# Nanobody substitutions against an actinomycete carrier domain

A helical methionine, flanked in sequence by leucines and acidic residues, marks the site examined here on a carrier domain-containing protein from Actinomycetes. Every structure and outcome below is computed, and none is measured.

Target sequence: MHLPTLEVSVDRLMAVSRISVFDPDTPLTTSGVDSLDLMEWVYDMQEQYPDLGVDETIVESIDDTVTFRAVHQQLLAVHSTVAVAPAAGGK

Starting nanobody: QLQLVESGGGLVQAGGSMRLSCAASGSISLRLMGWHRQAPGKQRELVAAIFGGLTWYDDSVKGRFTISRDNTKNTVYLQMNSLKVEDTAVYYCARIVPRRNREANYWGQGTQVTVSS

Predicted starting complex, target first:
Amino acid sequence: MHLPTLEVSVDRLMAVSRISVFDPDTPLTTSGVDSLDLMEWVYDMQEQYPDLGVDETIVESIDDTVTFRAVHQQLLAVHSTVAVAPAAGGK
Amino acid sequence: QLQLVESGGGLVQAGGSMRLSCAASGSISLRLMGWHRQAPGKQRELVAAIFGGLTWYDDSVKGRFTISRDNTKNTVYLQMNSLKVEDTAVYYCARIVPRRNREANYWGQGTQVTVSS
């Protein structure tokens, strides 16, 4: 299983949205990336990483506080059981 | 191969409403789907897209059009309200394949929507 780095996730977002400058630590709502760009990115990530099990839920609740780094962390958390249940007793 | 059949078009007065349907021959639950339109003498344009629970709309239709899907019926819908004469076009349902940066797949002939004043 190959997991994307943040750098790979950013590179692929920039490619689908055709932007040349992007900061993953600023709010997505200020970035020039729109919901179509995010749809295209999720679709592209599903094709490149079919075993991740990622779907559109990682980009459904984008408000003015959400950064792309946080979205990338959600993508990794979908796959990783360690990140989902550190000490809370979840499965 | 996924096949798409559009229906629901016709003649409607300005200010009226119309719902288009797009029946797919297979599952659409993991696919980026959209509606394009082409008016006479104009380029085909994407007007709405849906992927799971996410939607996108072109600015010219925002607040008036709603895209939705029923995965159990493999059907995509376009609800068009407050219709204007400039919405007159052939409407095409498509599966969008963004990473190839190519025209979306089109099946069938589209459905004509004519808005009269």

Numbering runs sequentially along each chain, not by an antibody scheme. Initially, binder L32, F51 and L54 surround that methionine, target M39, while CDR3 meets target E40 and Y43. Each round modifies the baseline, the best design so far.

## W to I at position 56, P to G at position 98

With these substitutions, the binder ends up with worse predicted binding. In the baseline, binder W56 hydrogen-bonds to target D34 and rests on L36, while binder P98 lies against target E40 and Y43. The variant cannot be placed reliably, and neither change can be blamed alone.

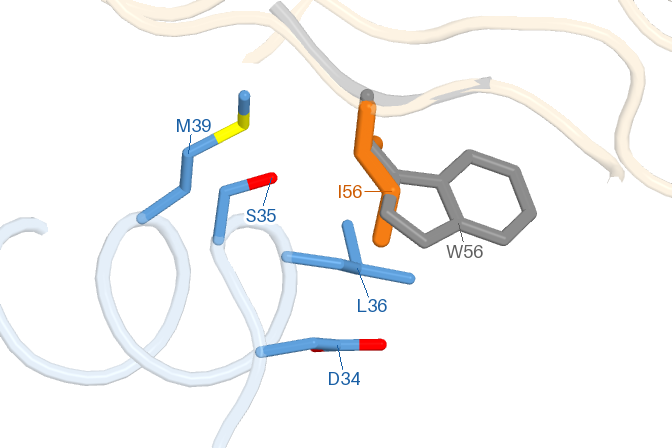
W to I at position 56, overlaid on the earlier pose, with the old side chain gray, the new one orange and target D34, S35, L36 and M39 blue. Each close-up shows one of several predicted models, with close polar atoms joined by dashes; the text follows the consensus of the predictions, so the two can differ.

## P to Y at position 98

The Y98 form is predicted to perform on a par with the baseline, which stays. Tyrosine only grazes target E40, and hydrogen bonds to target D34 and S35 disappear. Binder R99 may compensate through new contacts, including a salt bridge to target D37.

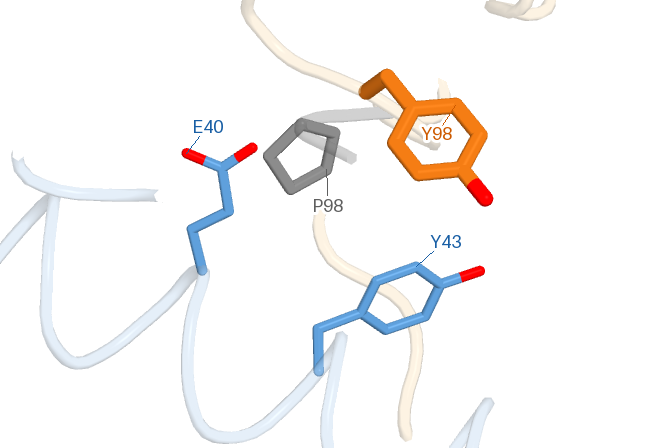
P to Y at position 98, beside target E40 and Y43.

## W to F at position 56

With phenylalanine at this CDR2 position, predicted binding deteriorates. The ring lacks the NH that tryptophan offers target D34, so polarity may matter here, but there is no dependable model of the complex to show the cause.

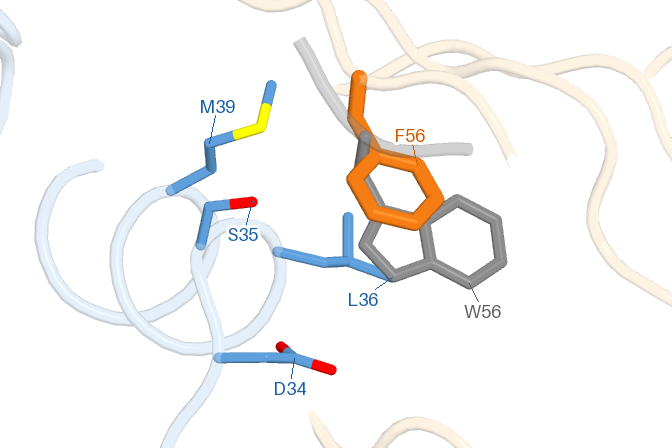
W to F at position 56, near target D34, S35 and L36.

## N to G at position 101

The G101 variant's modelled engagement likely remains steady, and the baseline is unchanged. This CDR3 asparagine only brushes target R18, so glycine has little to lose. The backbone bond from binder T55 to target S35 also goes, without evident cost.

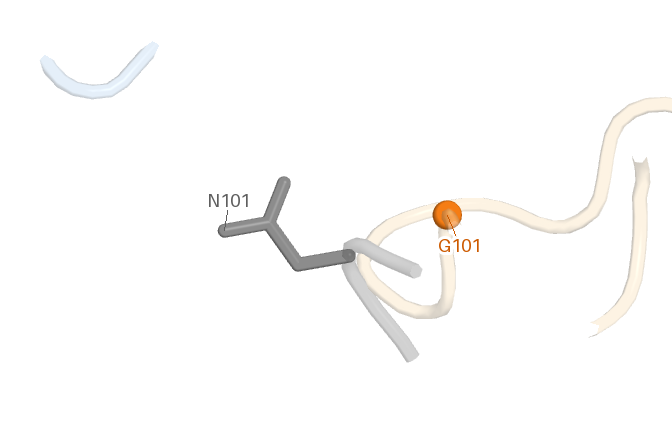
N to G at position 101, with the old binder overlaid on the new pose.

## F to Y at position 51, R to S at position 99

This variant is expected to bind less strongly. Binder Y51 keeps target V42, Y43 and E56 but loses M39, and binder L54 leaves target E60. Position 99 is peripheral before and after. A hydroxyl may suit the greasy patch poorly, though the substitutions are not separated.

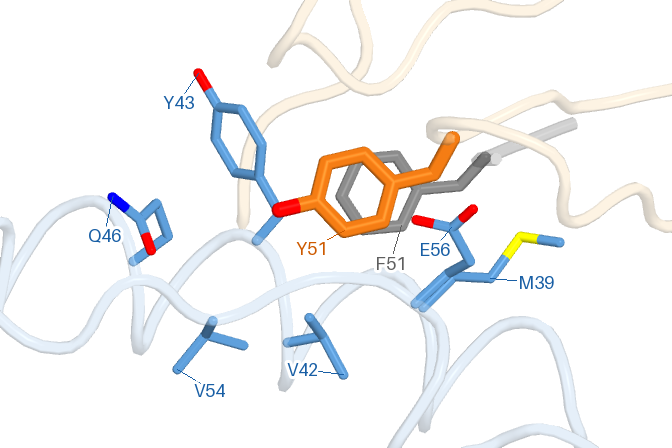
F to Y at position 51, among target M39, V42, Y43 and E56.

## L to N at position 30

Asparagine replaces leucine in CDR1, tightening the predicted grip, and joins the baseline. Where binder L30 merely skims target Y43, N30 sits against target D55 and forms backbone-mediated hydrogen bonds with E56. A small amide plausibly suits this acidic loop. Binder G52 also bonds to target E56, and binder L54 trades target E60 for L38.

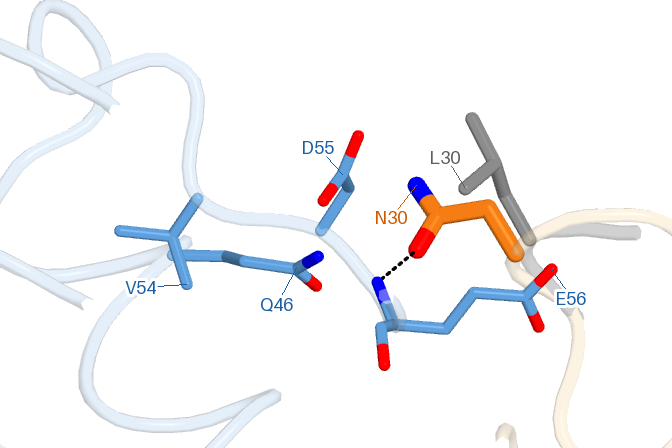
L to N at position 30, near target D55 and E56, with the old binder overlaid on the new pose.

## F to L at position 51, R to T at position 99

With this pair, the binder ends up with better predicted binding, and both are carried forward. Binder L51 retains target M39, V42 and E56 but releases Y43 and V59, while binder V97 takes up target Y43. Position 99 loses a faint contact with target E40, and binder W56 its bond to target D34. Leucine may fit more easily than a ring, but neither substitution is isolated.

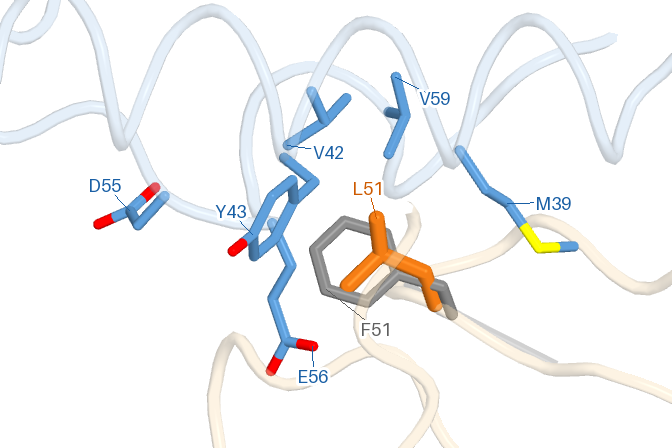
F to L at position 51, among target M39, V42, Y43 and E56.

## R to K at position 31

The K31 form performs far worse than the baseline in prediction. Binder R31 has no lasting target contact and lysine scarcely reaches target Y43, yet the binder shifts and its N30 loses target D55 and E56. Arginine may support the shape of CDR1 in a way that charge alone cannot.

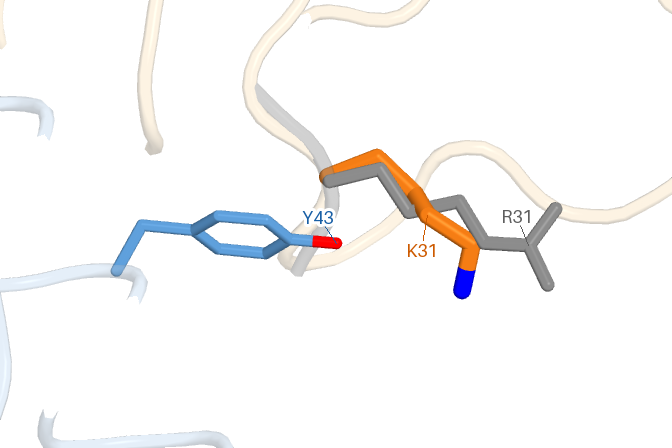
R to K at position 31, near target Y43, with the old binder overlaid on the new pose.

## N to G at position 30, P to G at position 98

With these glycines, computed binding deteriorates sharply. Binder G30 keeps a backbone bond to target E56 but loses D55, and binder G98 retains only a trace of contact with target Y43. CDR2 backbone bonds to target E56 and V59 vanish too. Lost side chains and floppier loops could both contribute.

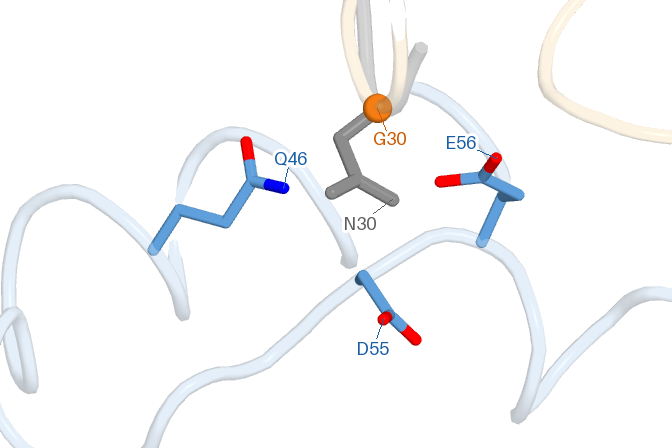
N to G at position 30, near target Q46, D55 and E56.

## N to K at position 30

The K30 variant's predicted engagement fades greatly. Lysine might seem a natural partner for target D55 and E56, but it abandons asparagine's contacts with them and only grazes Y43 as the binder moves. Hydrogen-bond geometry appears to matter more here than opposite charge.

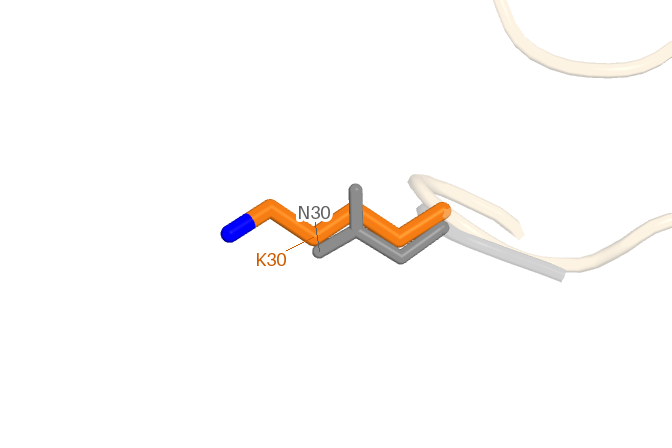
N to K at position 30, with the old binder overlaid on the new pose.

## L to I at position 32

The I32 variant is expected to bind more strongly and becomes the baseline. Both isomers of this CDR1 residue lean on target M39, so the contacts do not explain the gain.

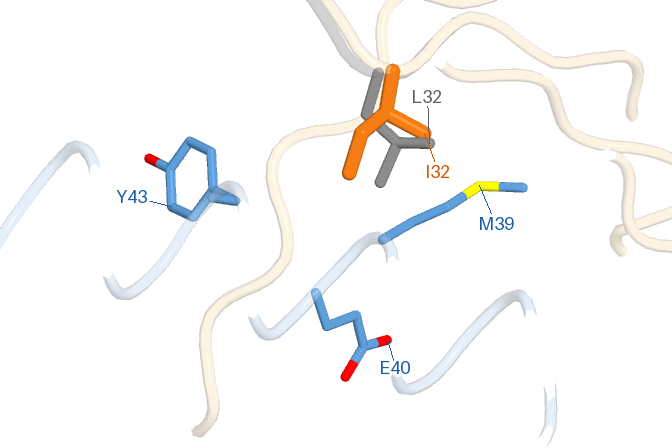
L to I at position 32, beside target M39, E40 and Y43.

## L to W at position 54

Tryptophan replaces leucine in CDR2, greatly loosening the modelled grip. Binder L54 nestles among target S35, L38, M39, V59 and I62, whereas tryptophan misses S35 and M39. Binder N30 and G52 also lose backbone bonds to target E56, suggesting that the bulky ring disturbs the surrounding fit.

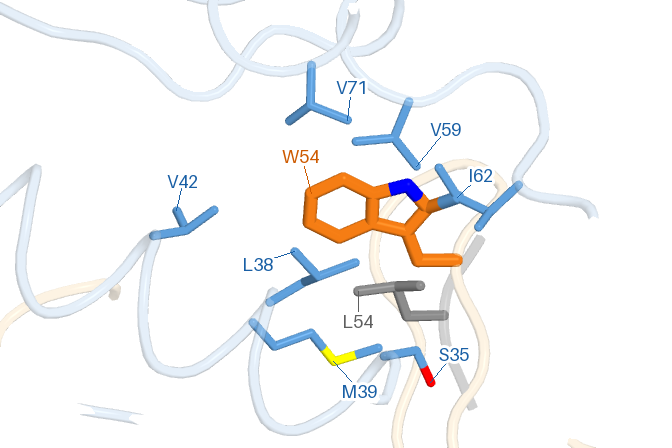
W in place of L at position 54, among target L38, M39, V59 and I62.

## I to V at position 32, L to N at position 54

With these substitutions, the binder ends up with far worse predicted binding. Both positions still touch target M39, but binder N54 loses target S35, L38, V59 and I62. An amide facing largely hydrocarbon surroundings is a plausible cause, although valine may contribute.

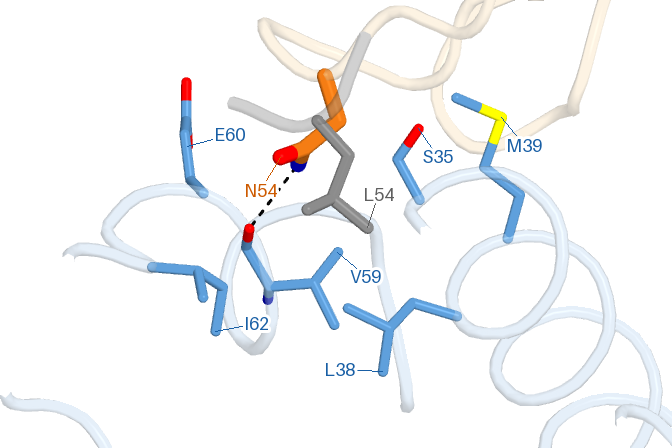
L to N at position 54, among target L38, M39, V59 and I62.

## V to W at position 97

The W97 form is computed to perform worse than the baseline. The CDR3 valine rests against target Y43, which tryptophan hardly contacts, and neighbouring binder P98 loses target E40. The larger side chain seems to fit this helix less well.

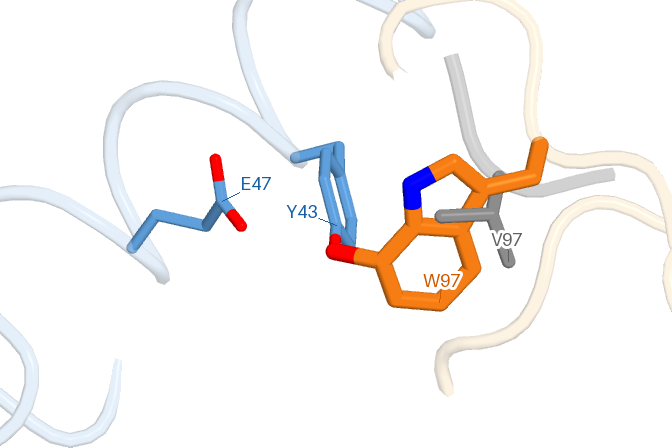
V to W at position 97, near target Y43 and E47.

## G to H at position 53

With histidine in CDR2, predicted binding holds steady, so glycine stays. Binder G53 bonds backbone to backbone with target V59, while histidine instead touches and hydrogen-bonds to target E60. Together with gains and losses elsewhere, this looks like an even exchange.

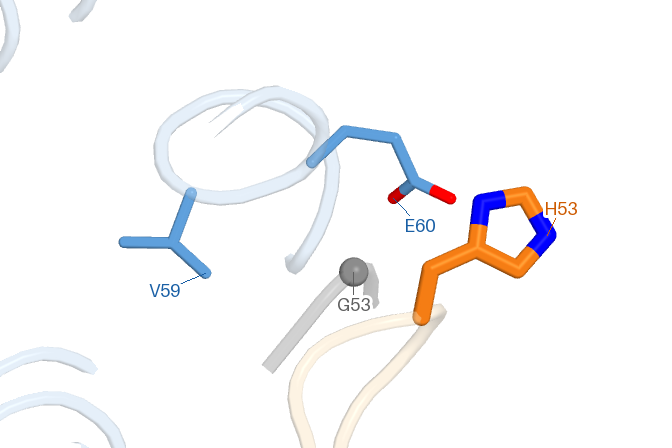
G to H at position 53, beside target V59 and E60.

## S to Y at position 29, W to N at position 56

This variant's predicted engagement likely intensifies, and both substitutions enter the baseline. Binder S29 only brushes target E56, whereas tyrosine lies along D55 and E56 and hydrogen-bonds to D55, as binder N30 now does. Binder N56 keeps tryptophan's contact with target L36 and adds a bond to S35. Either change could outweigh the bonds that binder G52 and N71 lose to target E56.

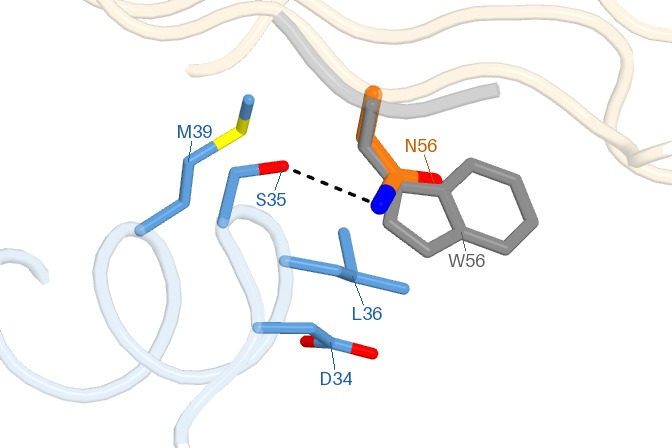
W to N at position 56, near target D34, S35 and L36.

## N to G at position 30, P to G at position 98, alongside Y29

On the updated baseline, the glycine pair is expected to bind less strongly. Binder G30 makes backbone bonds to target Q46 and E56 but gives up D55, and binder G98 leaves target E40 and Y43. Backbone bonding apparently cannot replace the missing side chains.

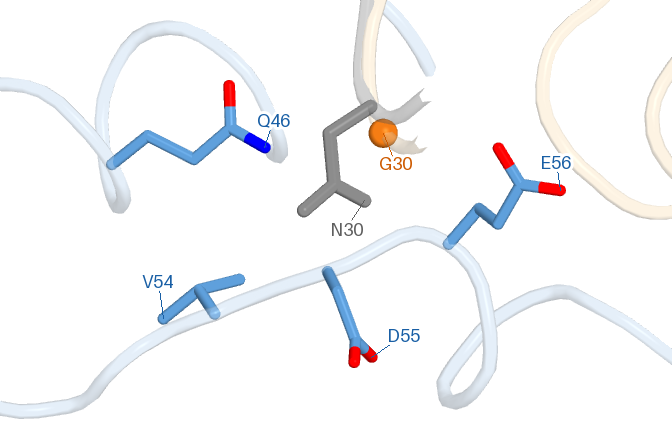
N to G at position 30, near target Q46, V54, D55 and E56.

## N to T at position 56, R to P at position 102

The binder takes threonine and proline, and its predicted grip loosens greatly. In the baseline, binder N56 engages target S35 and L36, and binder R102 skims target E40. The variant yields no trustworthy placement, so contacts cannot explain the drop. Threonine's branching or proline's constraint on CDR3 might be responsible.

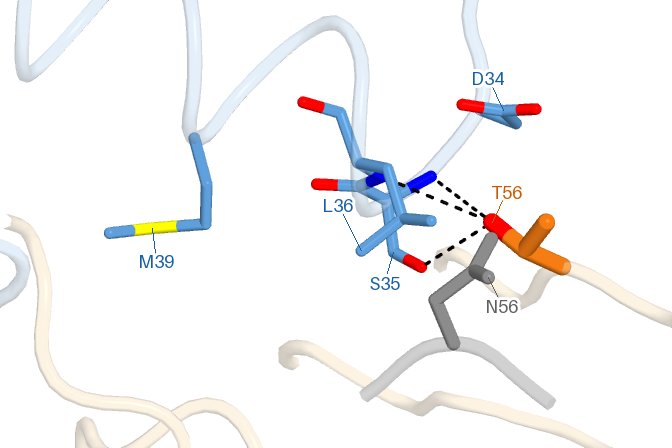
N to T at position 56, near target D34, S35 and L36.

## The resulting design

The best design overall carries Y29, N30, I32, L51, N56 and T99. It is predicted to bind far better than the start, with a confidently modelled interface.

Final sequence: QLQLVESGGGLVQAGGSMRLSCAASGSIYNRIMGWHRQAPGKQRELVAAILGGLTNYDDSVKGRFTISRDNTKNTVYLQMNSLKVEDTAVYYCARIVPTRNREANYWGQGTQVTVSS

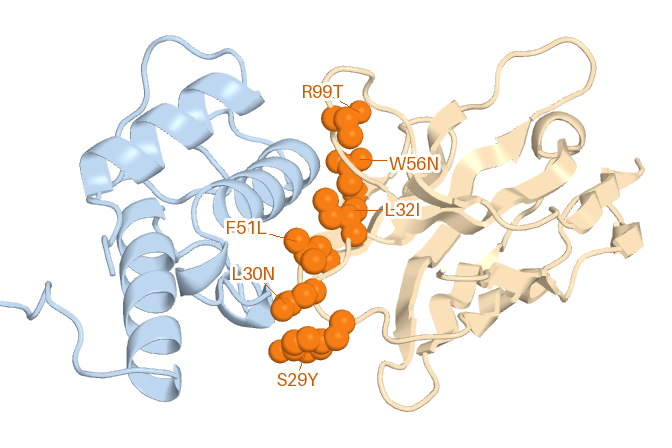
The final complex, with the target pale blue, the binder pale orange and side chains that differ from the start as orange spheres.

## What this target wants from a binder

Around target M39, the predictions favor medium-sized aliphatic side chains: binder I32, L51 and L54, the last also reaching target L38, V59 and I62. At target D55 and E56, they favor neutral hydrogen-bond donors, binder Y29 and N30, accompanied by a salt bridge from framework R69 to target E56. Binder T55 and N56 supply polar contacts to target S35, and compact binder V97 and P98 cover target Y43. The evidence for Y29, L51 and N56 comes only from paired substitutions.

The predictions disfavor tryptophan at binder positions 54 and 97, phenylalanine at 56 and lysine at 30. Combinations that put asparagine at 54, isoleucine or threonine at 56, or glycine at both 30 and 98 also fare poorly. Keeping binder R31 is favored as well, even though it makes no lasting contact with the target.